Editing an antibody Fv against a Subtercola stress-response protein

The target is a stress-response A/B barrel domain-containing protein from Subtercola.

Target sequence (residues written without a prefix): MIRHVVTFTLADPSPEKRAEQALFVASQLRSLVGVVHEIIALDVVTDVNATPGNAHVALISDYEDQAALDRYQVHPDHVRVSSSIKPFFAARAAIDFEV

Starting Fv (heavy chain H: and light chain L:, each numbered sequentially): VH: EVQLQQSGPELVQPGASVKISCKTSGYSVIDPEIHWVKQSHGKSLEWIGGIDTEDGDTSYKQSFKDKATLTVDKSSSTAYMELNSLTSEDSAVYYCATGLFIYWGQGTLVTVSA VL: DILLTQSPAILSVSPGERVSFSCRASQSVKKRLHWFQQRINGSPRLLIEYAQFRISGIPSRFSGSGSGTDFTLTINSVESEDIADYYCQQSYSEPYTFGSGTKLEIK

Modelled complex:
């Protein structure tokens, strides 16, 4: 099983606007459940400490194998969601590992 | 903090019209939709329709198409709902909410009485 | 229009009890089912989105489950501040619809 972890750093300098944007980003990512069948598990979390250098949002998701993860990434609904949230990011980092 | 501030209560006569305002503050342009919801006393919530505040595009529940008109003034960040030809069945609390329904106005009581 | 049927209309429980709210859709809404709380004289408050995800700031005693047509909201240990009406709402297709609600009372 492959765990796919993605962190997002939001670009807006305002902490209040970033908090609103984090809620939107989380909601968009959560909308993939029940639509993208390759997703075995999905959670979206937001940073609680506001430590400088921390990312603001993280996606934690599980897939049966690499092929399933590849199908997820090109799924039309994932492409739509990714496009809707991408404008808010200053940075994105991802790691995939076996579990 | 995102806030939706609605206009105050309305006491109106049958056959009149009322226009309710919903001013947003602190909201980014991530999801520009504003939705309107009716709640009659002691009853459930009923979706009336929504409006895209960027282009003014609207959608309505069929039963409200001839009752409600949704508009937006982008310069003041204010959405409006006008209810026409009021009857006692239109007496309710009316809410505005953002498109994800995360943020709601405080509600506007409309009372239709002779 | 997609009909959402909530049962029971009234739940009466003692503090600290586990309570479950039922919502059934007339057709599949997949995971596009959301739960709201409304306290007396208050506006609706989104608790759970997409069947299972708690909104930021909602206490961990709230959880949601279900898919398709059958959905459950659970409070694992009811507190007095949870006295409210609870509504499910679907966003699968327009018109968006709400359930008739379940009133939570404390004995």
């Amino acid at each position: 099983m492959i765990r796919h972890v993605v962190t997002f750093t939001l670009a807006d300098p305002s902490p209040e606007k970033r908090a609103e944007q984090a809620l939107f980003v989380a909601s968009q990512l959560r909308s993939l459940v029940g639509v993208v069948h390759e997703i075995i598990a999905l959670d979206v979390v937001t940073d609680v400490n506001a430590t400088p250098g921390n990312a603001h949002v993280a996606l934690i998701s599980d897939y049966e194998d690499q092929a399933a993860l590849d199908r997820y990434q090109v799924h039309p609904d994932h492409v739509r969601v990714s496009s809707s949230i991408k404008p808010f990011f200053a940075a994105r980092a991802a790691i995939d590992f076996e579990v | 903090e995102v806030q939706l501030q609605q206009s105050g209560p309305e006491l109106v006569q049958p056959g009149a019209s009322v226009k309710i305002s919903c001013k947003t503050s602190g909201y980014s342009v991530i999801d520009p939709e504003i939705h309107w919801v009716k709640q009659s006393h002691g009853k459930s919530l009923e979706w009336i329709g929504g409006i895209d505040t960027e282009d003014g595009d609207t959608s309505y529940k069929q039963s409200f198409k001839d009752k409600a008109t949704l508009t937006v003034d982008k310069s003041s960040s204010t959405a409006y709902m006008e209810l026409n030809s009021l009857t006692s069945e239109d007496s309710a609390v009316y809410y505005c909410a953002t498109g994800l329904f995360i943020y709601w106005g405080q509600g506007t009581l409309v009372t239709v009485s002779a | 229009d997609i009909l959402l049927t909530q049962s029971p209309a009234i739940l009466s429980v003692s503090p600290g009890e586990r309570v479950s709210f039922s919502c059934r859709a007339s057709q599949s809404v997949k995971k596009r089912l959301h739960w709201f709380q409304q306290r007396i004289n208050g506006s609706p408050r989104l608790l759970i989105e997409y069947a299972q995800f708690r909104i930021s700031g909602i206490p961990s005693r709230f959880s949601g489950s279900g898919s398709g047509t059958d959905f459950t909201l659970t409070i694992n240990s009811v507190e007095s501040e949870d006295i409210a009406d609870y509504y499910c709402q679907q966003s699968y297709s327009e018109p968006y619809t709400f359930g008739s609600g379940t009133k939570l009372e404390i004995k």

All structures and binding effects here are model predictions, so experiments might show something different.

Trial 1. What is H:G26L + H:Y27K + H:Y103I likely to do to binding?

Result: Likely nothing, and the starting design remains the running best. In CDR-H1, H:Lys27 gives up the tyrosine's packing against target Glu20, and H:Leu26 only grazes Glu16. In CDR-H3, H:Ile103 settles against Glu20, which the old tyrosine hardly reached, so loss and gain may cancel.

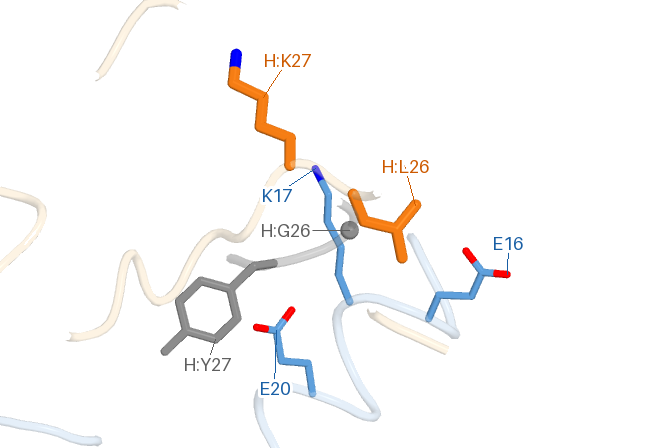
H:G26L and H:Y27K near Glu16, Lys17 and Glu20, with old side chains gray, new ones orange and target residues blue. Here and below, any dashes link polar atoms that lie close in one sampled model; some don't hold up in repeat predictions, and the text doesn't count them.

Trial 2. How does H:D31S + L:R32K + L:F53L change binding?

Result: It severely erodes predicted binding, leaving no reliable bound structure. L:Phe53 in CDR-L2 had rested on target Arg30, Val33 and Leu42, a patch that leucine may be too small to cover. H:Asp31 had no lasting contact and L:Arg32 sat near the like-charged Arg80, so the lost ring is the likeliest cause, though it is not tested alone.

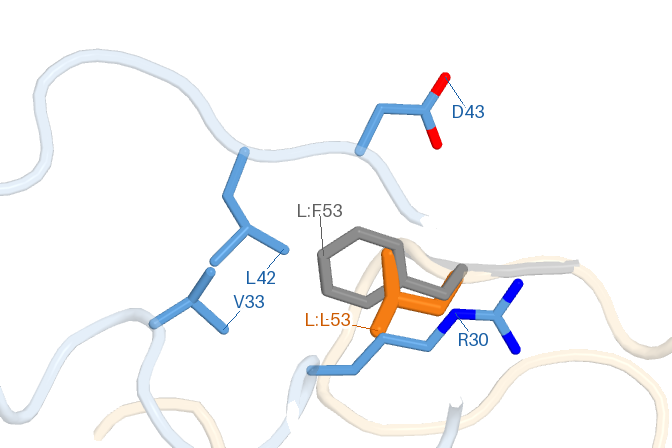
L:F53L overlaid on the earlier pose, beside target Arg30, Val33, Leu42 and Asp43.

Trial 3. True or false: H:I30M + L:K31M + L:E49T would cost the binder some of its binding?

Result: True, much of the predicted binding is lost. The variant cannot be placed with confidence, so only the old contacts offer clues. H:Ile30 in CDR-H1 nestled among target Glu20, Gln21, Phe24 and Phe88, and L:Lys31 lay against Val33. The framework residue L:Glu49 hydrogen-bonded to Ser27 and formed a salt bridge with Arg30, which neutral threonine cannot reproduce.

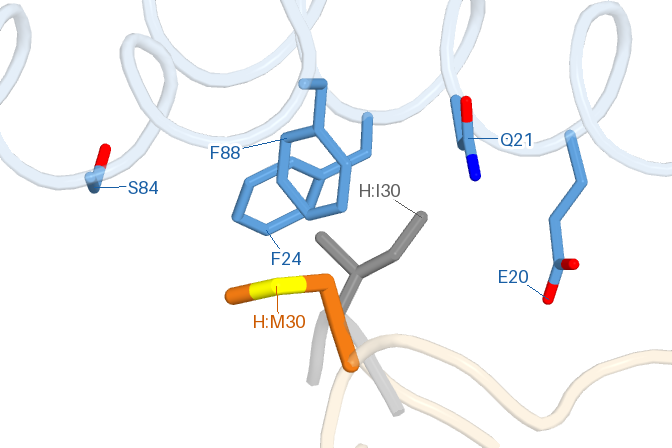
H:I30M overlaid on the earlier pose, among target Glu20, Gln21, Phe24 and Phe88.

Trial 4. What effect does H:Y103H have on affinity for the target?

Result: Predicted affinity increases, and this becomes the running best. The tyrosine at this CDR-H3 position only brushed target Glu20 and Leu23. Histidine packs against Glu20 and hydrogen-bonds to it, probably because the smaller ring puts a donor nitrogen at a suitable distance from the carboxylate.

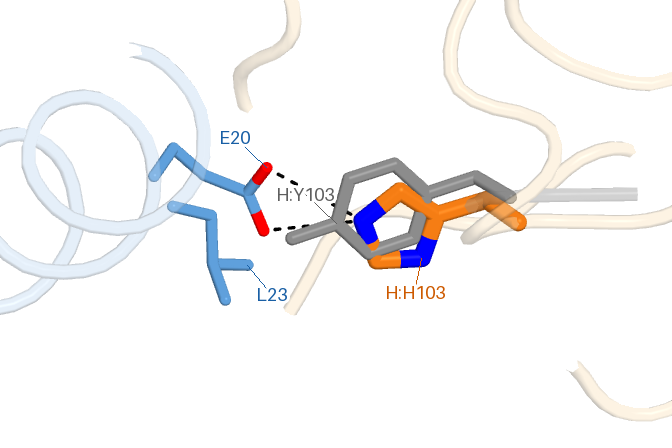
H:Y103H beside target Glu20 and Leu23.

Trial 5. Weaker or stronger: the binder with H:Y27N + H:H103S + L:R32K?

Result: Much weaker, by prediction. In the running best, H:Tyr27 lies against target Lys17 and Glu20 and hydrogen-bonds to Gln21, whereas asparagine merely skims Lys17. H:Ser103 loses the histidine's bond to Glu20, presumably for lack of reach. L:Lys32 no longer crowds Arg80 but finds no stable partner to offset these losses.

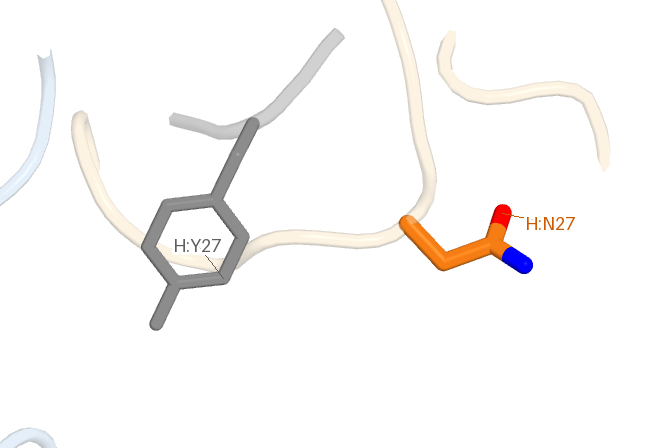
H:Y27N with the old binder overlaid on the new pose and no target residue near enough to draw.

Trial 6. What is H:I30L + L:K31T + L:R32L likely to do to binding?

Result: Likely diminish it greatly, and no dependable complex emerges. Leucine keeps the hydrophobic character of H:Ile30 but branches differently, which may spoil the fit against target Phe24 and Phe88. The CDR-L1 edits replace side chains near Val33 and Arg80 and could also be responsible.

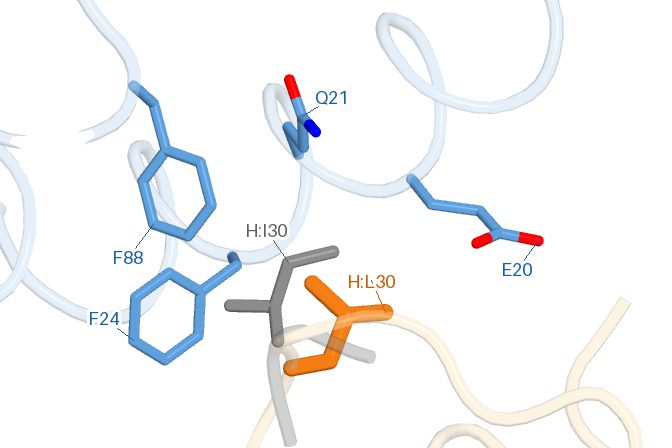
H:I30L among target Glu20, Gln21, Phe24 and Phe88.

Trial 7. Briefly, how does H:L100F + L:K31A + L:R32K change binding?

Result: It sharply erodes modelled binding. H:Leu100 in CDR-H3 spanned target Phe24 and Ser27, while phenylalanine keeps only Phe24, suggesting that the rigid ring fits this helix less well. L:Ala31 still meets Val33, and L:Lys32 trades its proximity to Arg80 for a faint touch on Val35. These modest changes do not fully explain so large a drop.

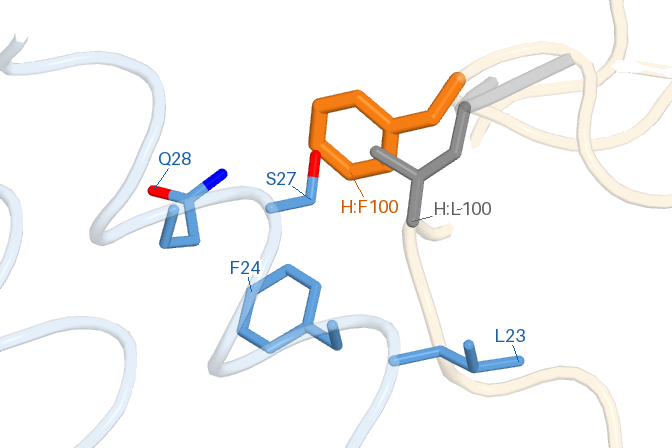
H:L100F beside target Leu23, Phe24, Ser27 and Gln28.

Trial 8. True or false: H:L100N + L:R54L + L:E94S would cost the binder some binding?

Result: True, a large loss is predicted, with no trustworthy placement on the target. Short, polar asparagine is probably a poor substitute for leucine against target Phe24 and Ser27. L:Arg54 had only grazed Arg30 and L:Glu94 had no persistent contact, though either edit could act indirectly.

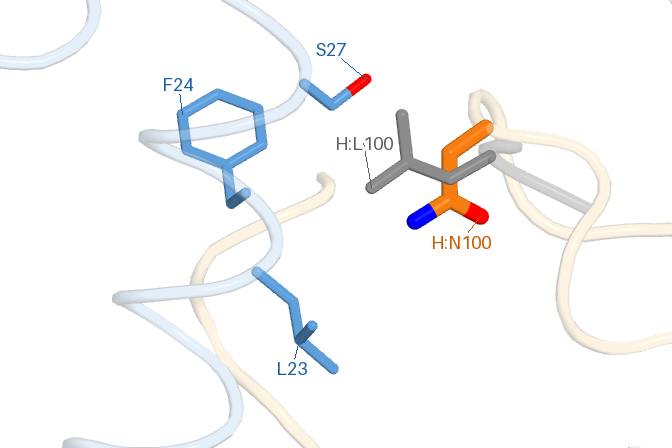
H:L100N beside target Leu23, Phe24 and Ser27.

Trial 9. What effect does H:G99L + H:L100K + L:R32H have on affinity?

Result: Computed affinity increases, and all three edits join the running best. H:Leu99 covers target Leu23 and Phe24, a hydrophobic patch to which glycine offered no side chain. H:Lys100 preserves the packing on Phe24 and Ser27 and adds a hydrogen bond to Gln28, as suits a long carbon chain with a polar tip.

L:His32 removes the like-charge pairing with Arg80, bonds to the Ser31 backbone and rests on Val35. Elsewhere, H:Asp31 now meets Phe24 and L:Lys30 meets Val35. Each edit plausibly helps, but their shares cannot be separated.

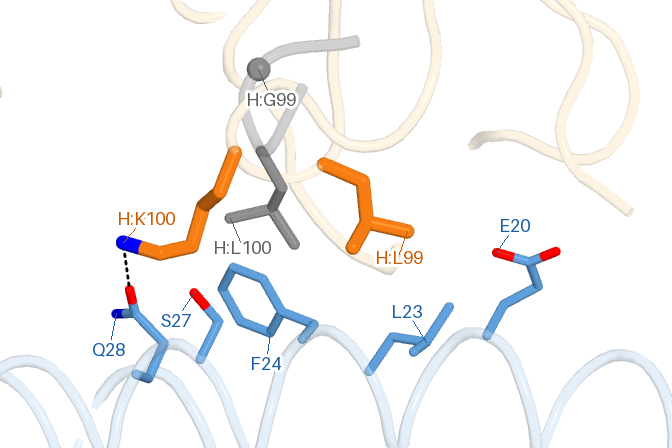
H:G99L and H:L100K along target Leu23, Phe24, Ser27 and Gln28.

Trial 10. Weaker or stronger: the binder with L:E49N?

Result: Far weaker in the prediction, which no longer settles on a bound arrangement. Asparagine is shorter than glutamate and uncharged, so it cannot keep the salt bridge to target Arg30 and may not reach Ser27. As the only edit, it suggests that this framework glutamate anchors the interface.

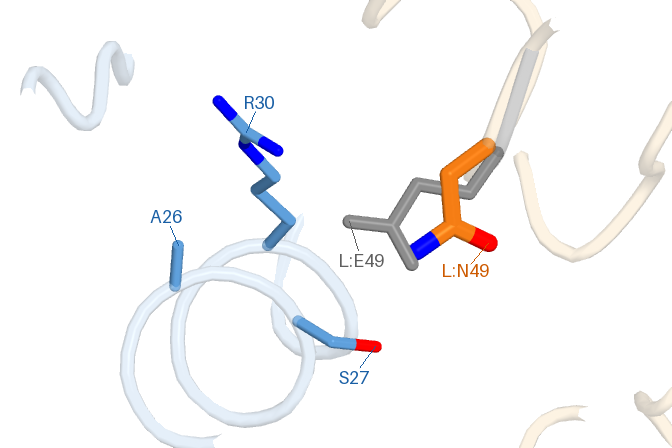
L:E49N overlaid on the earlier pose, near target Ala26, Ser27 and Arg30.

Trial 11. What is H:E33K + H:L99F + H:K100N likely to do to binding?

Result: Likely diminish it substantially. H:Phe99 keeps target Phe24 but loses Leu23, so extra bulk brings no extra coverage. H:Asn100 scarcely reaches Ser27 and gives up both Phe24 and the Gln28 bond, while L:Lys30 leaves Val35. Neither H:Glu33 nor H:Lys33 holds a steady contact, so the role of that charge reversal is unclear.

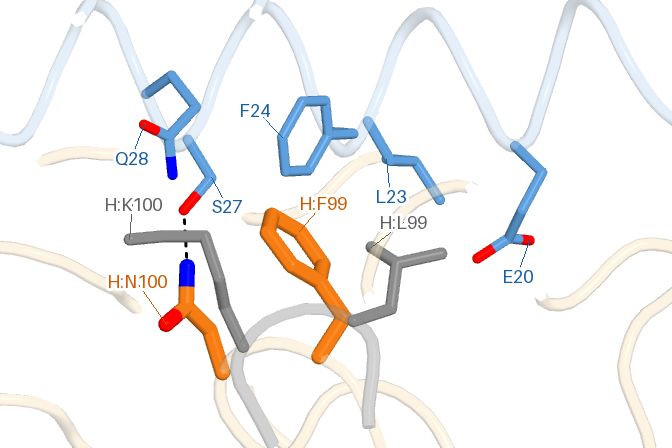
H:L99F and H:K100N along target Leu23, Phe24, Ser27 and Gln28.

Trial 12. In short, how does H:I30T + H:D31E + H:E33K change binding?

Result: It is expected to erode binding heavily, and the bound structure is uncertain. Threonine keeps the branching of H:Ile30 but is smaller and more polar, perhaps a poor match for target Phe24. H:Asp31 also leaned on that ring, and the nearby charge reversal could disturb CDR-H1, so the cause remains open.

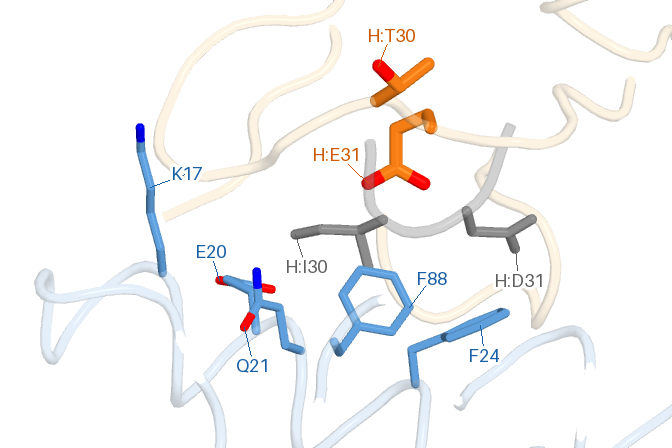
H:I30T and H:D31E overlaid on the earlier pose, near target Glu20, Gln21, Phe24 and Phe88.

Trial 13. True or false: H:L99K + L:K30F + L:E49Y would cost the binder some binding?

Result: True, predicted binding falls steeply, and no convincing complex remains. Tyrosine cannot supply the charge that L:Glu49 paired with target Arg30, echoing the threonine and asparagine variants. H:Lys99 may add to the damage by bringing a charge to Leu23 and Phe24, and L:Phe30 replaces a lysine that lay against Val35.

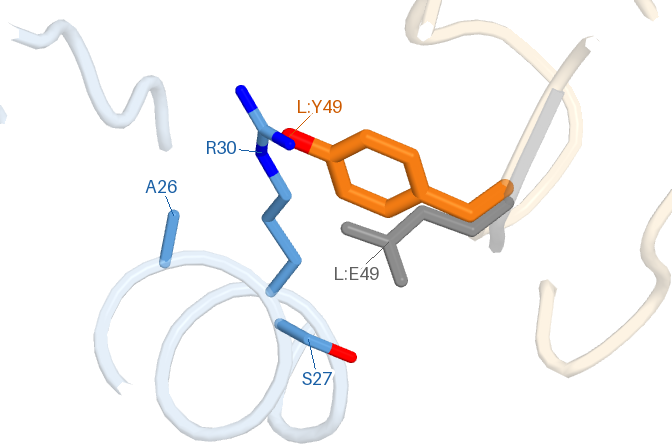
L:E49Y overlaid on the earlier pose, near target Ala26, Ser27 and Arg30.

Trial 14. What effect does H:I102P have on affinity?

Result: Predicted affinity decreases greatly. Proline loses the isoleucine's contact with target Leu23, and the binder shifts, pulling H:Leu99 off Leu23 and Phe24 and H:Asp31 off Phe24. Proline restricts the backbone and lacks an amide hydrogen, so it may reshape CDR-H3, which would explain why the effect spreads.

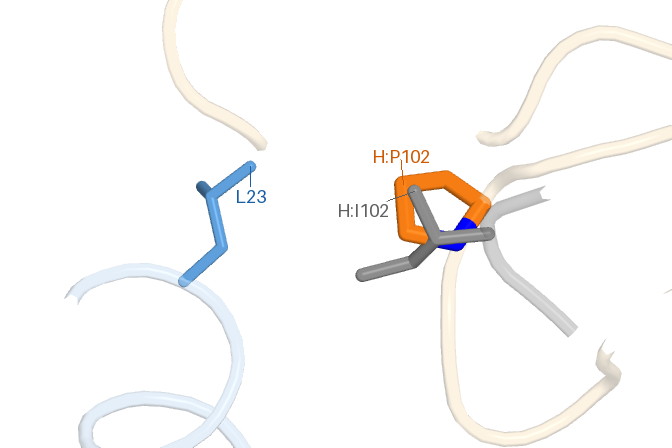
H:I102P beside target Leu23.

Trial 15. Weaker or stronger: the binder with H:I30P + H:K100N + L:Y96P?

Result: Much weaker, as modelled. H:Pro30 meets target Phe24 and Phe88 but leaves Glu20 and Gln21, and H:Asn100 only brushes Ser27 and Gln28. H:Leu99 and H:Ile102 lose their hydrophobic contacts, although H:His103 gains packing against Glu20. The CDR-L3 position has no stable target contact before or after, so any effect of L:Pro96 is probably indirect.

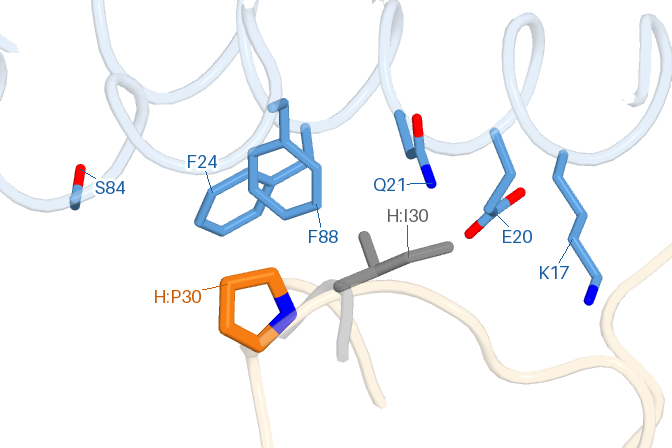
H:I30P among target Glu20, Gln21, Phe24 and Phe88.

Trial 16. What is H:S28T + L:K31A + L:F53Y likely to do to binding?

Result: Likely enhance it, and these edits enter the running best. L:Tyr53 keeps the ring's seat on target Arg30, Val33 and Leu42 and, now bearing a hydroxyl, hydrogen-bonds to the Leu42 backbone. H:Thr28 bonds to Lys17, where the serine it replaces had no lasting partner. L:Ala31 retains Val33, and L:Tyr50 gains contact with Ser27. Adding polar bonds while preserving packing probably explains the gain, though no edit is isolated.

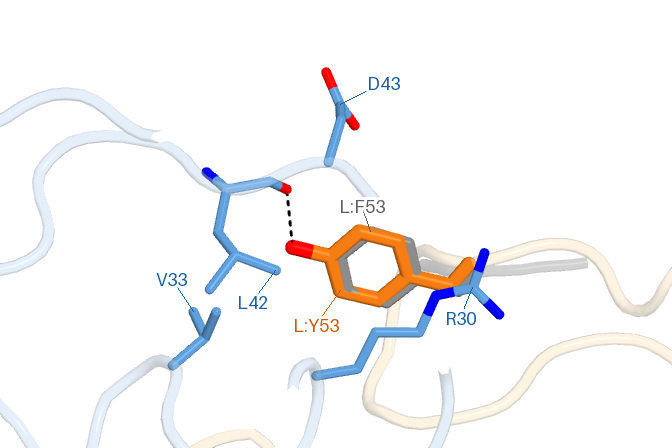
L:F53Y beside target Arg30, Val33, Leu42 and Asp43.

Trial 17. How does H:K100N change binding?

Result: It strongly erodes predicted binding. Asparagine loses the bond to target Gln28 and hardly reaches Ser27. H:Leu99 also comes off Leu23 and Phe24, and H:Thr28 loses Lys17; new contacts from H:Tyr27 to Lys17, Glu20 and Gln21 do not compensate. Since leucine and lysine both serve here, while variants with asparagine or phenylalanine fare badly, the position seems to need a flexible aliphatic stretch.

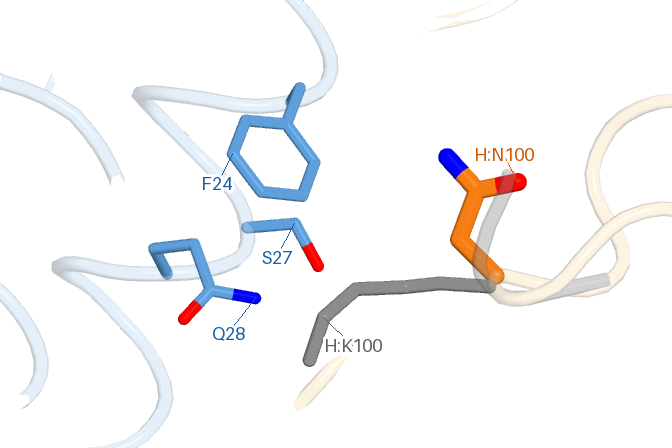
H:K100N beside target Phe24, Ser27 and Gln28.

The overall best is the design from trial 16, which has a confidently modelled interface and is predicted to bind far better than the start. It carries H:S28T + H:G99L + H:L100K + H:Y103H + L:K31A + L:R32H + L:F53Y.

Final sequence: VH: EVQLQQSGPELVQPGASVKISCKTSGYTVIDPEIHWVKQSHGKSLEWIGGIDTEDGDTSYKQSFKDKATLTVDKSSSTAYMELNSLTSEDSAVYYCATLKFIHWGQGTLVTVSA VL: DILLTQSPAILSVSPGERVSFSCRASQSVKAHLHWFQQRINGSPRLLIEYAQYRISGIPSRFSGSGSGTDFTLTINSVESEDIADYYCQQSYSEPYTFGSGTKLEIK

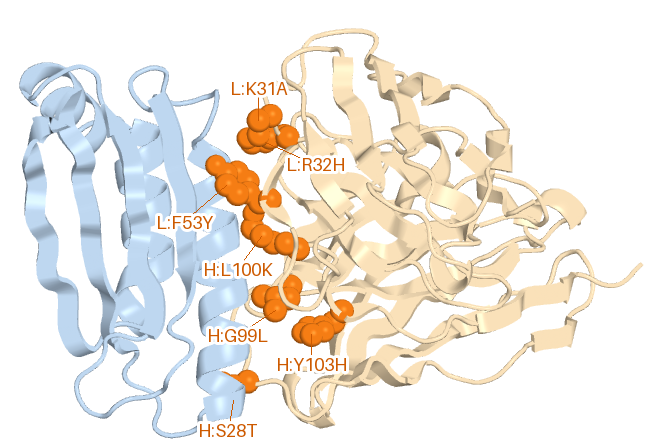
The final complex, with the target pale blue, the binder pale orange and side chains that differ from the start as orange spheres.

What does this target want from a binder? Along the helix bearing Glu20 through Gln28, the predictions favor aliphatic packing bordered by hydrogen bonds. H:Ile30 fits against Phe24 and Phe88, H:Leu99 covers Leu23 and Phe24, and H:Ile102 adds to the cover on Leu23. Around them, H:His103 bonds to Glu20, H:Thr28 to Lys17 and the long H:Lys100 to Gln28.

On the light chain, the predictions favor the negative charge of L:Glu49 facing Arg30 and Ser27, with the aromatic L:Tyr50 and L:Tyr53 also resting on Arg30. L:Tyr53 and L:His32 pair ring packing with bonds to the target backbone, while a small L:Ala31 is enough to meet Val33.

The clearest things to avoid, each tested alone, are asparagine in place of L:Glu49 or H:Lys100 and proline in place of H:Ile102. Replacing H:Ile30, removing the ring at L:53 and putting phenylalanine at H:99 or H:100 also accompany large predicted losses, but only alongside other edits, so those warnings are less certain.